# Side-chain swaps in a nanobody against a DUF1330 protein

The surface covered by this nanobody had two parts: a helical stretch rich in charged side chains, and a neighboring β-strand with backbone groups available for hydrogen bonding. The target was a DUF1330 domain-containing protein from Bacteroidota. All structures and changes in binding described here were computed, and none was measured at the bench.

Target sequence: MLYYTQIVFVKEGQEAVFHAFEDQVLPLLERHKGTLLYRVRPDTASVLTTTLGHPYEIHLVSFPDRTDFESYRDDPERRQHITLKDTSVERILLVEGRRL

Starting nanobody: EVQLVESGGGLVQPGGSLRLSCAASGRTLSNYWMAWYRQAPGKGRELVAGIFSSGRTSYADSVKGRFTISRDNAKNTLYLQMNSLRPEDTAVYYCVAEHIIPLGVGTLLLFGPIYWGQGTLVTVSS

Predicted structure:
């Protein structure tokens, strides 16, 4: 089981477009055996310390293995929505982890 | 900065063939996901074909068996071979690249900017 922490930075004023992107792509997780374990949208006051900038959303997602994660990343249906991602997402940091 | 310039579009009869090229400049794109998207009049952009840094390819169902995506990393160029063209293939075709940056050793990735070309028009008509 692999665990992915995704830290998403959204372009100012593009939050609604980002939500439209999520509405299209988050449901695709289960097709690839992915599970959305945690999804948080911190307000400014909740970000107590950062050297990376203020995140818009933080996700924790699990996949059985890296091949399942890669099949989600590479899914043509997910990639169909690239314009929504491009319009709304400033950058994404992704950390892959495993249970100790 | 990455620049993508498409070429090879034009007017072709149904059943004909075209080869699109996308020349990339500014950076070597060997570690990028690259793709062709198309936009028909009055419609949104749709994925046509993608190629990963591994060389793995994917295709929209509407073009499978007729279109082939490839890249030449030495020439920093992406290609789309289009065979058995149909009127519904008429669109502006866009080259796209997404940079995926490994950060140091370990499991940290930065998904950085998405680059688009200006597009090349393909018209399939009698």
């Amino acid at each position: 089981m692999l665990y992915y922490t995704q830290i998403v930075f959204v372009k100012e004023g593009q939050e609604a477009v980002f939500h439209a992107f999520e509405d299209q792509v988050l449901p695709l997780l289960e097709r690839h055996k992915g599970t959305l374990l945690y999804r948080v949208r911190p307000d400014t006051a909740s970000v107590l310390t950062t050297t990376l900038g203020h995140p818009y959303e933080i996700h924790l997602v699990s996949f059985p293995d890296r091949t399942d994660f890669e099949s989600y990343r590479d899914d043509p249906e997910r990639r169909q929505h690239i314009t929504l991602k491009d319009t709304s997402v400033e950058r994404i940091l992704l950390v892959e982890g495993r249970r100790l | 900065e990455v620049q993508l310039v498409e070429s090879g579009g034009g007017l072709v009869q149904p059943g004909g063939s075209l080869r699109l090229s996308c020349a990339a400049s500014g950076r070597t794109l060997s570690n990028y996901w690259m793709a062709w998207y198309r936009q028909a009049p009055g419609k949104g952009r749709e994925l046509v074909a993608g190629i990963f840094s591994s060389g793995r390819t994917s295709y929209a169902d509407s073009v499978k068996g007729r279109f082939t995506i490839s890249r030449d990393n030495a020439k920093n160029t992406l290609y789309l071979q289009m065979n058995s063209l149909r009127p519904e293939d008429t669109a502006v075709y866009y080259c796209v690249a997404e940079h995926i940056i490994p950060l140091g050793v370990g499991t940290l990735l930065l998904f950085g900017p998405i680059y688009w070309g200006q597009g090349t028009l393909v018209t399939v008509s009698s």

Residues are numbered sequentially along each chain, without an antibody numbering scheme. In the starting model, the binder's CDR3 ran along target strand residues I92 to E96, while residues from the framework and all three CDRs met the helical stretch. Each variant carried one swap and was compared with the parent sequence, meaning the best design up to that point.

## E98Q

Replacing E98 in the binder's CDR3 with glutamine gave a predicted loss. The glutamate had formed salt bridges with target R79 and K85, and without it the nanobody could not be placed reliably. Glutamine has nearly the same shape but no charge, which suggested that the charge mattered between these two basic residues.

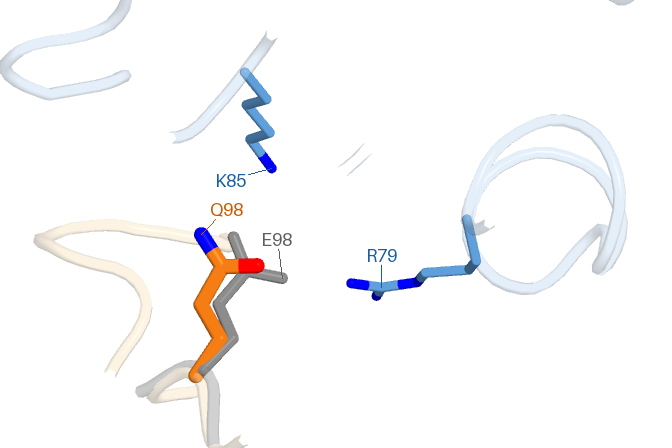
E98Q laid onto the parent's pose, with the old side chain in gray, the new one in orange, and target R79 and K85 in blue. The close-ups each come from a single predicted structure, whose polar contacts are dashed; the discussion ignores those that don't recur across predictions.

## V96L

V96L, at the base of CDR3, left predicted binding about the same. Valine only grazed target I82, whereas the longer leucine packed against it. Meanwhile, binder W33 lost its contact with I82 and binder F111 lost its contact with target R73, so the swap may simply have redistributed the packing. The parent kept valine.

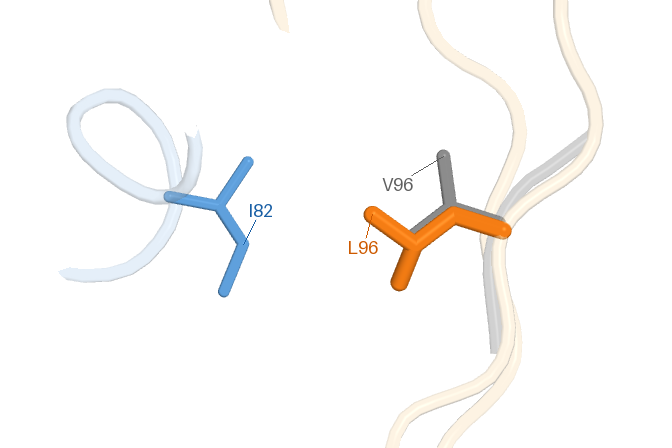
V96L beside target I82.

## I114M

The variant with methionine at CDR3 position 114 ranked lower. Isoleucine had rested against target I82 and D86, and its replacement yielded no dependable model of the complex. A flexible, unbranched side chain may have supported this patch less well than a compact, β-branched one.

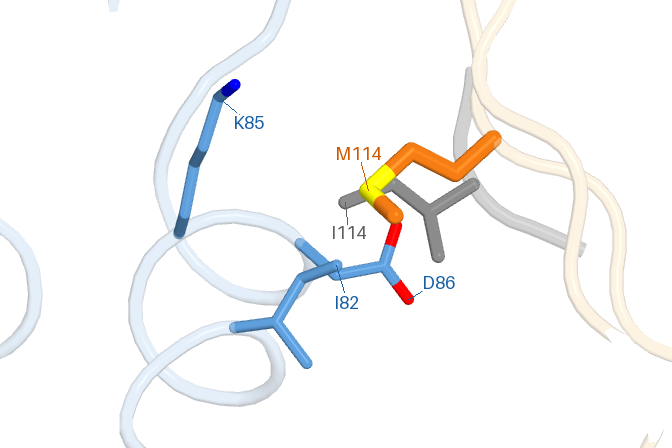
I114M with target I82, K85 and D86.

## V96Y

Tyrosine at binder position 96 underperformed in silico. Where valine had sat just within reach of target I82, the new contacts could not be read because the pose was uncertain. Since leucine had been tolerated, the ring was plausibly too bulky for the space.

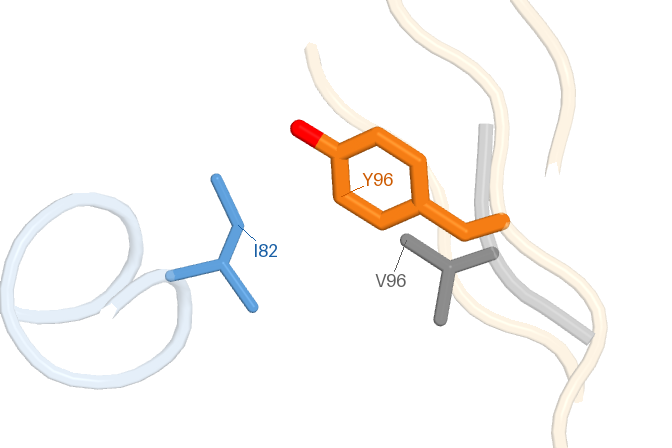
V96Y next to target I82.

## F52Y

Adding a hydroxyl to F52 in CDR2 made no appreciable difference to the ranking. Phenylalanine had leaned on target D74. Tyrosine packed against both R73 and D74 and hydrogen-bonded to R73, D74 and R79, while binder F111 lost its contact with R73. The new bonds may only have repaid the cost of taking water away from these charged groups, and the swap was not kept.

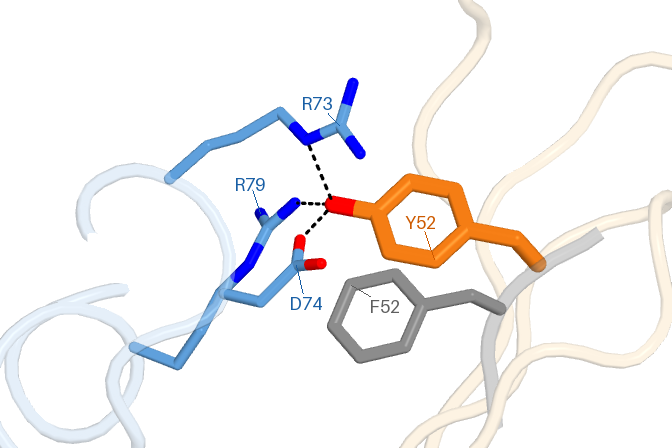
F52Y with target R73, D74 and R79.

## T107Q

The CDR3 swap T107Q was neutral in the predictions and was also set aside. Both residues packed against target E96 and made a backbone-to-backbone hydrogen bond with it, although glutamine gave up threonine's additional bond to the E96 backbone. Target R73 also exchanged binder F111 for F52 as a packing partner. The main-chain pairing seemed to matter more here than the side chain.

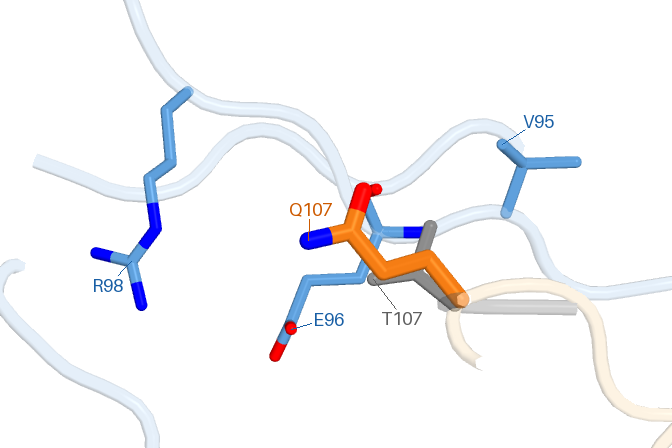
T107Q alongside target V95, E96 and R98.

## V96I

With isoleucine at position 96, the binder ranked level with the parent sequence, which stayed unchanged. Like leucine, isoleucine packed against target I82, and again binder W33 left I82 and binder F111 left R73. Binder F52 picked up packing on R73, but binder R56 also came near that arginine, placing two positive charges together. Closer contact with I82 from this position had again brought no net benefit.

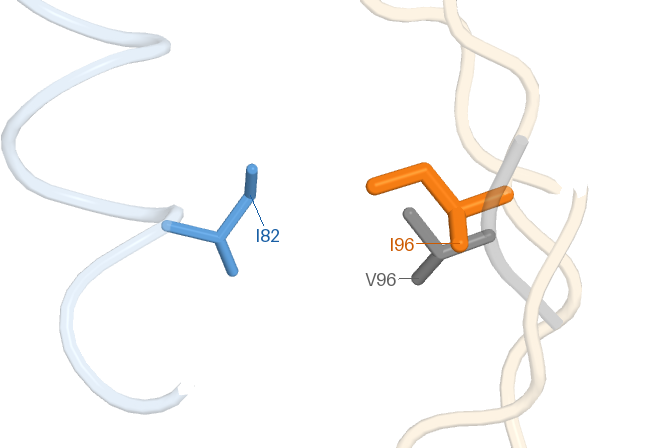
V96I beside target I82.

## F52N

Asparagine at position 52 produced a large predicted gain, and this variant became the parent sequence. A hydrogen bond to target D74 replaced the phenyl ring's packing against it, and binder W33 lost its contact with target I82.

A small amide is a natural neighbor for a carboxylate, which a nonpolar ring can screen from water without offering a hydrogen bond in return. Yet tyrosine had also bonded to D74 and gained nothing. The likelier explanation was therefore a polar contact combined with the removal of aromatic bulk.

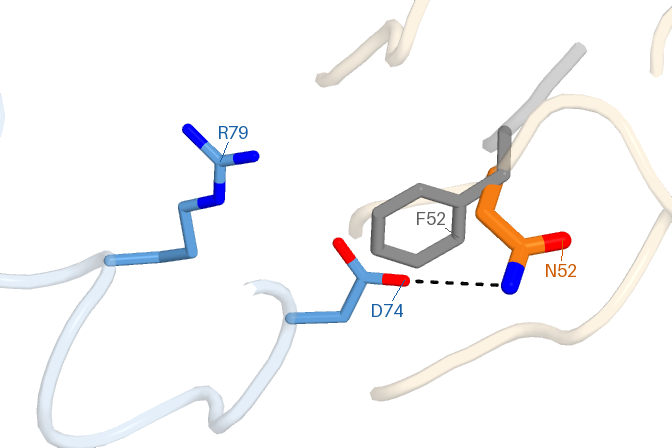
F52N with target D74 and R79.

## I114L

Predicted binding was weaker when binder I114 became leucine. Both isomers packed against target I82 and D86, and binder W33 even regained its contact with I82, so the contacts did not explain the loss. Together with the methionine result, it pointed to a preference for isoleucine's β-branched shape.

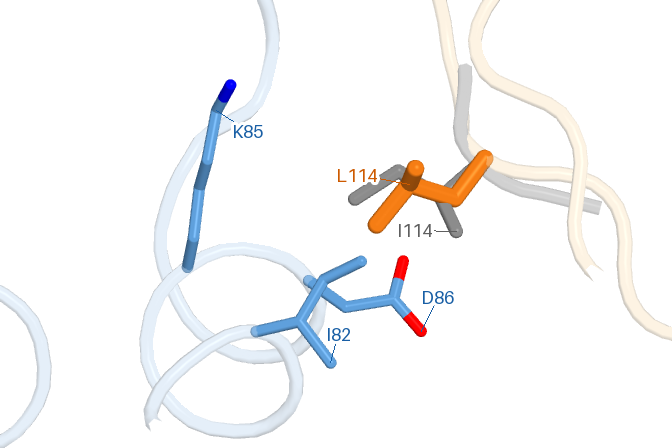
I114L with target I82, K85 and D86.

## E98L

E98L was predicted to diminish binding sharply. It removed the carboxylate that had bridged target R79 and K85, and no trustworthy pose remained. Leucine offered those residues neither a charge nor a hydrogen-bond acceptor. With both a polar and a nonpolar neutral replacement losing ground, the negative charge looked like the essential feature.

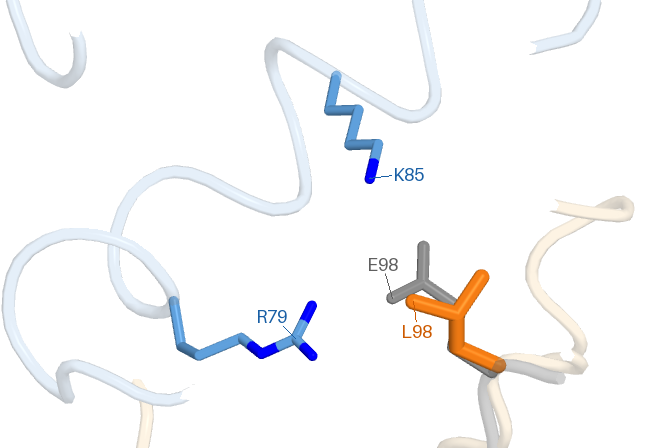
E98L with target R79 and K85.

## F111D

Aspartate in place of CDR3 residue F111 ranked about the same as the parent sequence and was not carried forward. It kept the backbone hydrogen bond and packing with target I92, lost the packing on L94, and formed a salt bridge with K85. Earlier in the loop, binder L103 reached target F69, and G104 and V105 made backbone hydrogen bonds to target E96. These additions may have offset the lost hydrophobic contact, and an aromatic ring appeared unnecessary here.

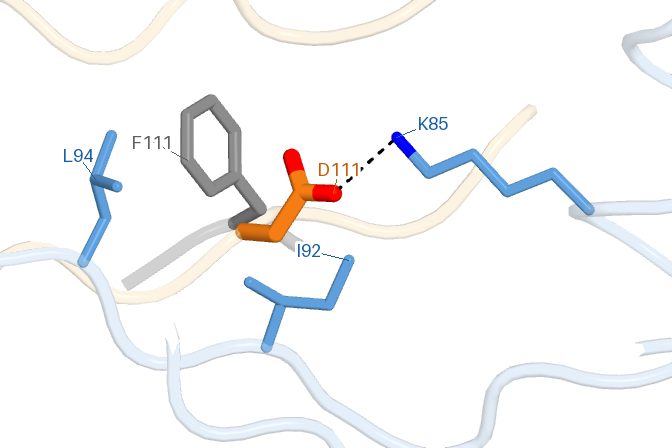
F111D with target K85, I92 and L94.

## L103D

Swapping binder L103 for aspartate brought neither a predicted gain nor a loss. In this parent, the leucine had no persistent contact with the target. The aspartate lay near target E70, a potentially repulsive pairing, but a mobile, solvated part of CDR3 could probably absorb it. Leucine stayed.

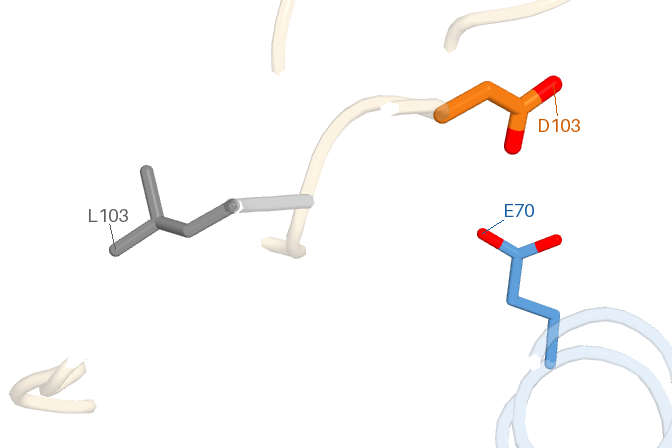
L103D near target E70, with the old binder laid onto the new pose.

## F111I

F111I outperformed the parent sequence in silico and was carried forward alongside N52. Isoleucine made the same contacts as phenylalanine, pairing with the backbone of target I92 and packing against I92 and L94. The differences lay around it: binder V105 gained a backbone hydrogen bond to target E96, L108 packed against target V95, and I114 against target K85, while binder L109 lost its packing on L94.

β-branched residues favor an extended backbone, so isoleucine may have settled CDR3 along the target strand while preserving the hydrophobic contact that aspartate had given up.

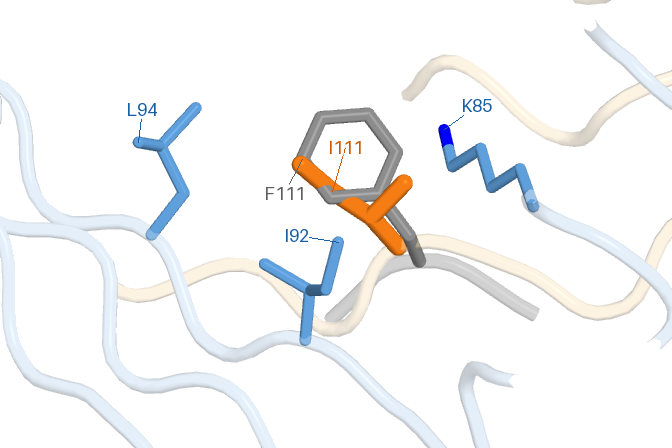
F111I with target K85, I92 and L94.

## V96W

Tryptophan at binder position 96 ranked far lower. Valine's glancing contact with target I82 gave way to a complex that could not be modelled with confidence. The series was consistent with a size limit, since leucine and isoleucine were accommodated and both aromatic residues were penalized.

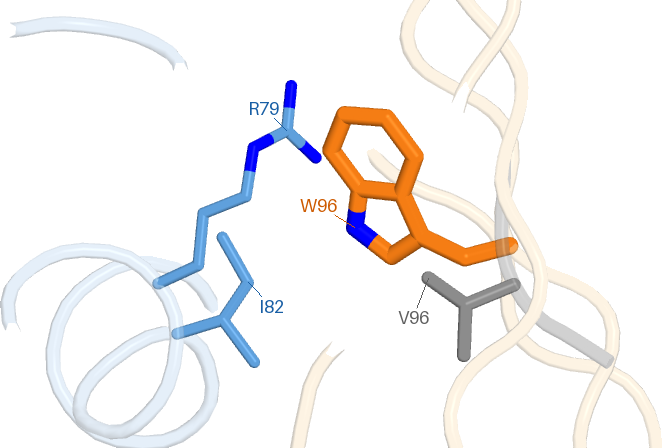
V96W with target R79 and I82.

## W33Y

In CDR1, W33Y led to a predicted loss. Tyrosine retained tryptophan's packing against target R79 and added contact with D74, but CDR3 shifted its hold on the strand. Binder V105 and G106 lost their backbone hydrogen bonds to target E96, and V105 left G97, while binder T107 and L109 gained packing on E96 and L94, respectively. The broader indole may have been a better partner for the arginine, or the lost strand bonds may have been responsible; this variant could not separate the two.

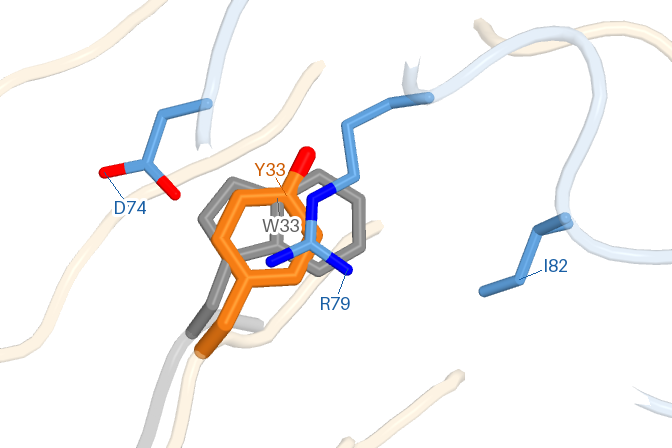
W33Y with target D74, R79 and I82.

## I101P

Proline at CDR3 position 101 was predicted to boost binding, and it joined N52 and I111 in the parent sequence. Neither isoleucine nor proline made lasting contact with the target. Further along the loop, however, binder L103 now packed against target R66 and E70, and V105 against target E96. Because proline restricts the backbone, it probably acted indirectly, favoring a loop shape that brought these residues onto the surface.

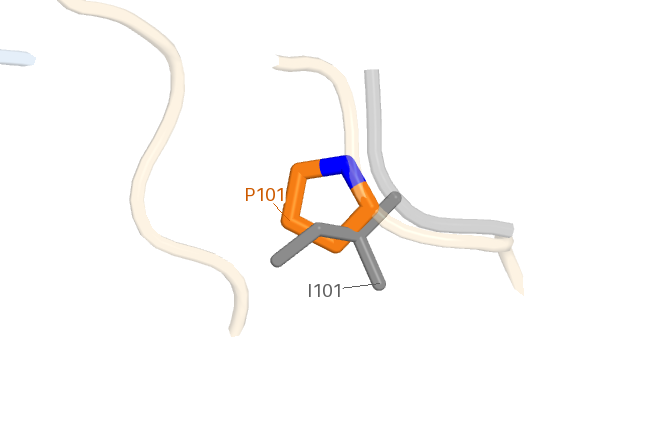
I101P, with no target residue close enough to be drawn.

## N52F

Returning binder position 52 to phenylalanine made predicted binding far weaker. The hydrogen bond to target D74 reverted to ring packing. Several contacts appeared elsewhere, with binder W33 on target I82, L47 on target Q80, and a salt bridge from R56 to target D74, but they did not compensate. The preference for asparagine thus held even after two swaps in CDR3.

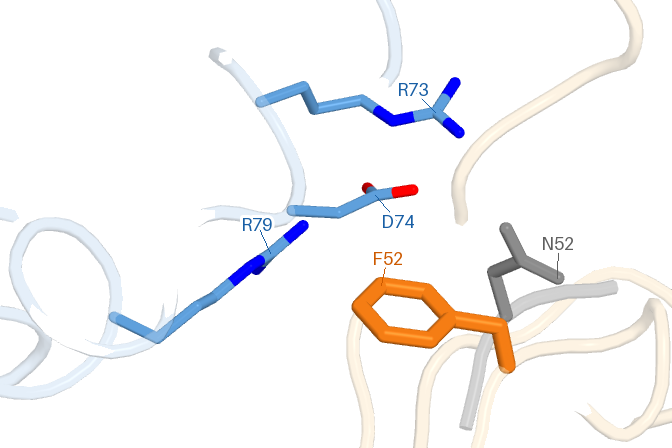
N52F with target R73, D74 and R79.

## L110F

The ranking hardly moved with L110F in CDR3, so leucine was retained. Leucine had lain against target R91 and L93, whereas phenylalanine touched only L93. Either hydrophobic side chain seemed adequate on this face of the strand.

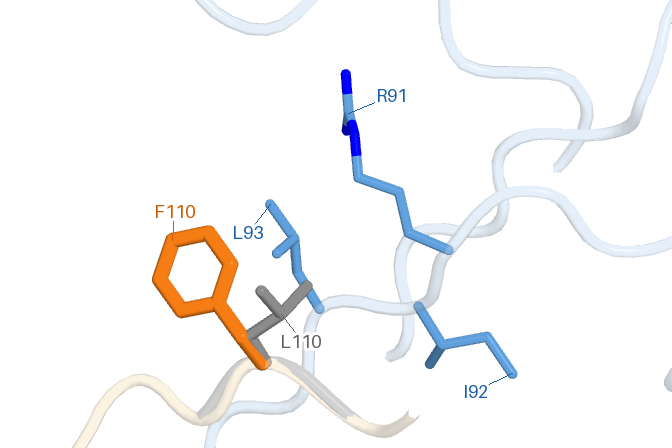
L110F alongside target R91, I92 and L93.

## The design with F52N, I101P and F111I

The best design overall combined these three swaps. It ranked far higher than the starting nanobody, and its interface was predicted with confidence.

Final nanobody: EVQLVESGGGLVQPGGSLRLSCAASGRTLSNYWMAWYRQAPGKGRELVAGINSSGRTSYADSVKGRFTISRDNAKNTLYLQMNSLRPEDTAVYYCVAEHIPPLGVGTLLLIGPIYWGQGTLVTVSS

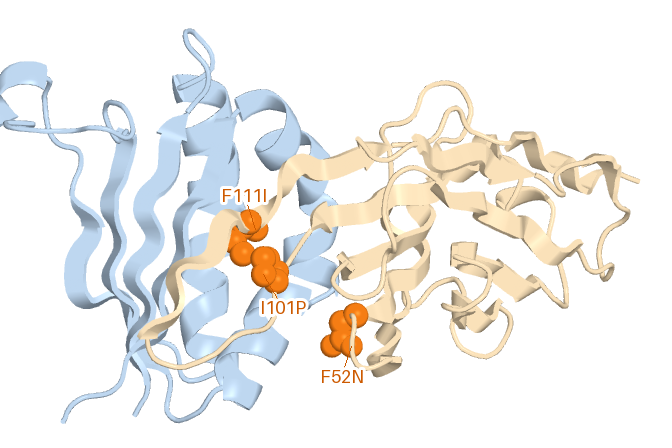
The whole final complex, with the target in pale blue, the binder in pale orange, and the side chains that differ from the start as orange spheres.

## What the target wanted from a binder

On the helical stretch, the predictions favored a negative charge at binder position 98, between target R79 and K85, and a small polar asparagine at 52, facing D74. They preferred tryptophan to tyrosine at 33, against R79, and isoleucine at 114, against I82 and D86. Binder framework residues Y37, R45, L47 and W116 also contacted this stretch, although they were never varied.

Along the strand, the favored design used the backbones of binder G106, L109 and I111 to pair with target E96, L94 and I92. A β-branched hydrophobic residue did best at 111, and proline at 101 appeared to help from outside the interface by shaping the loop. Positions 103, 107 and 110 each tolerated the one alternative tried, though 103 was tested before the proline was in place.

The swaps to avoid, by these predictions, were neutral residues at 98, aromatic rings at 52 or 96, and leucine or methionine at 114. At 96 a modest aliphatic side chain was enough, and at 52 a small polar one was worth more than a larger one that made more contacts.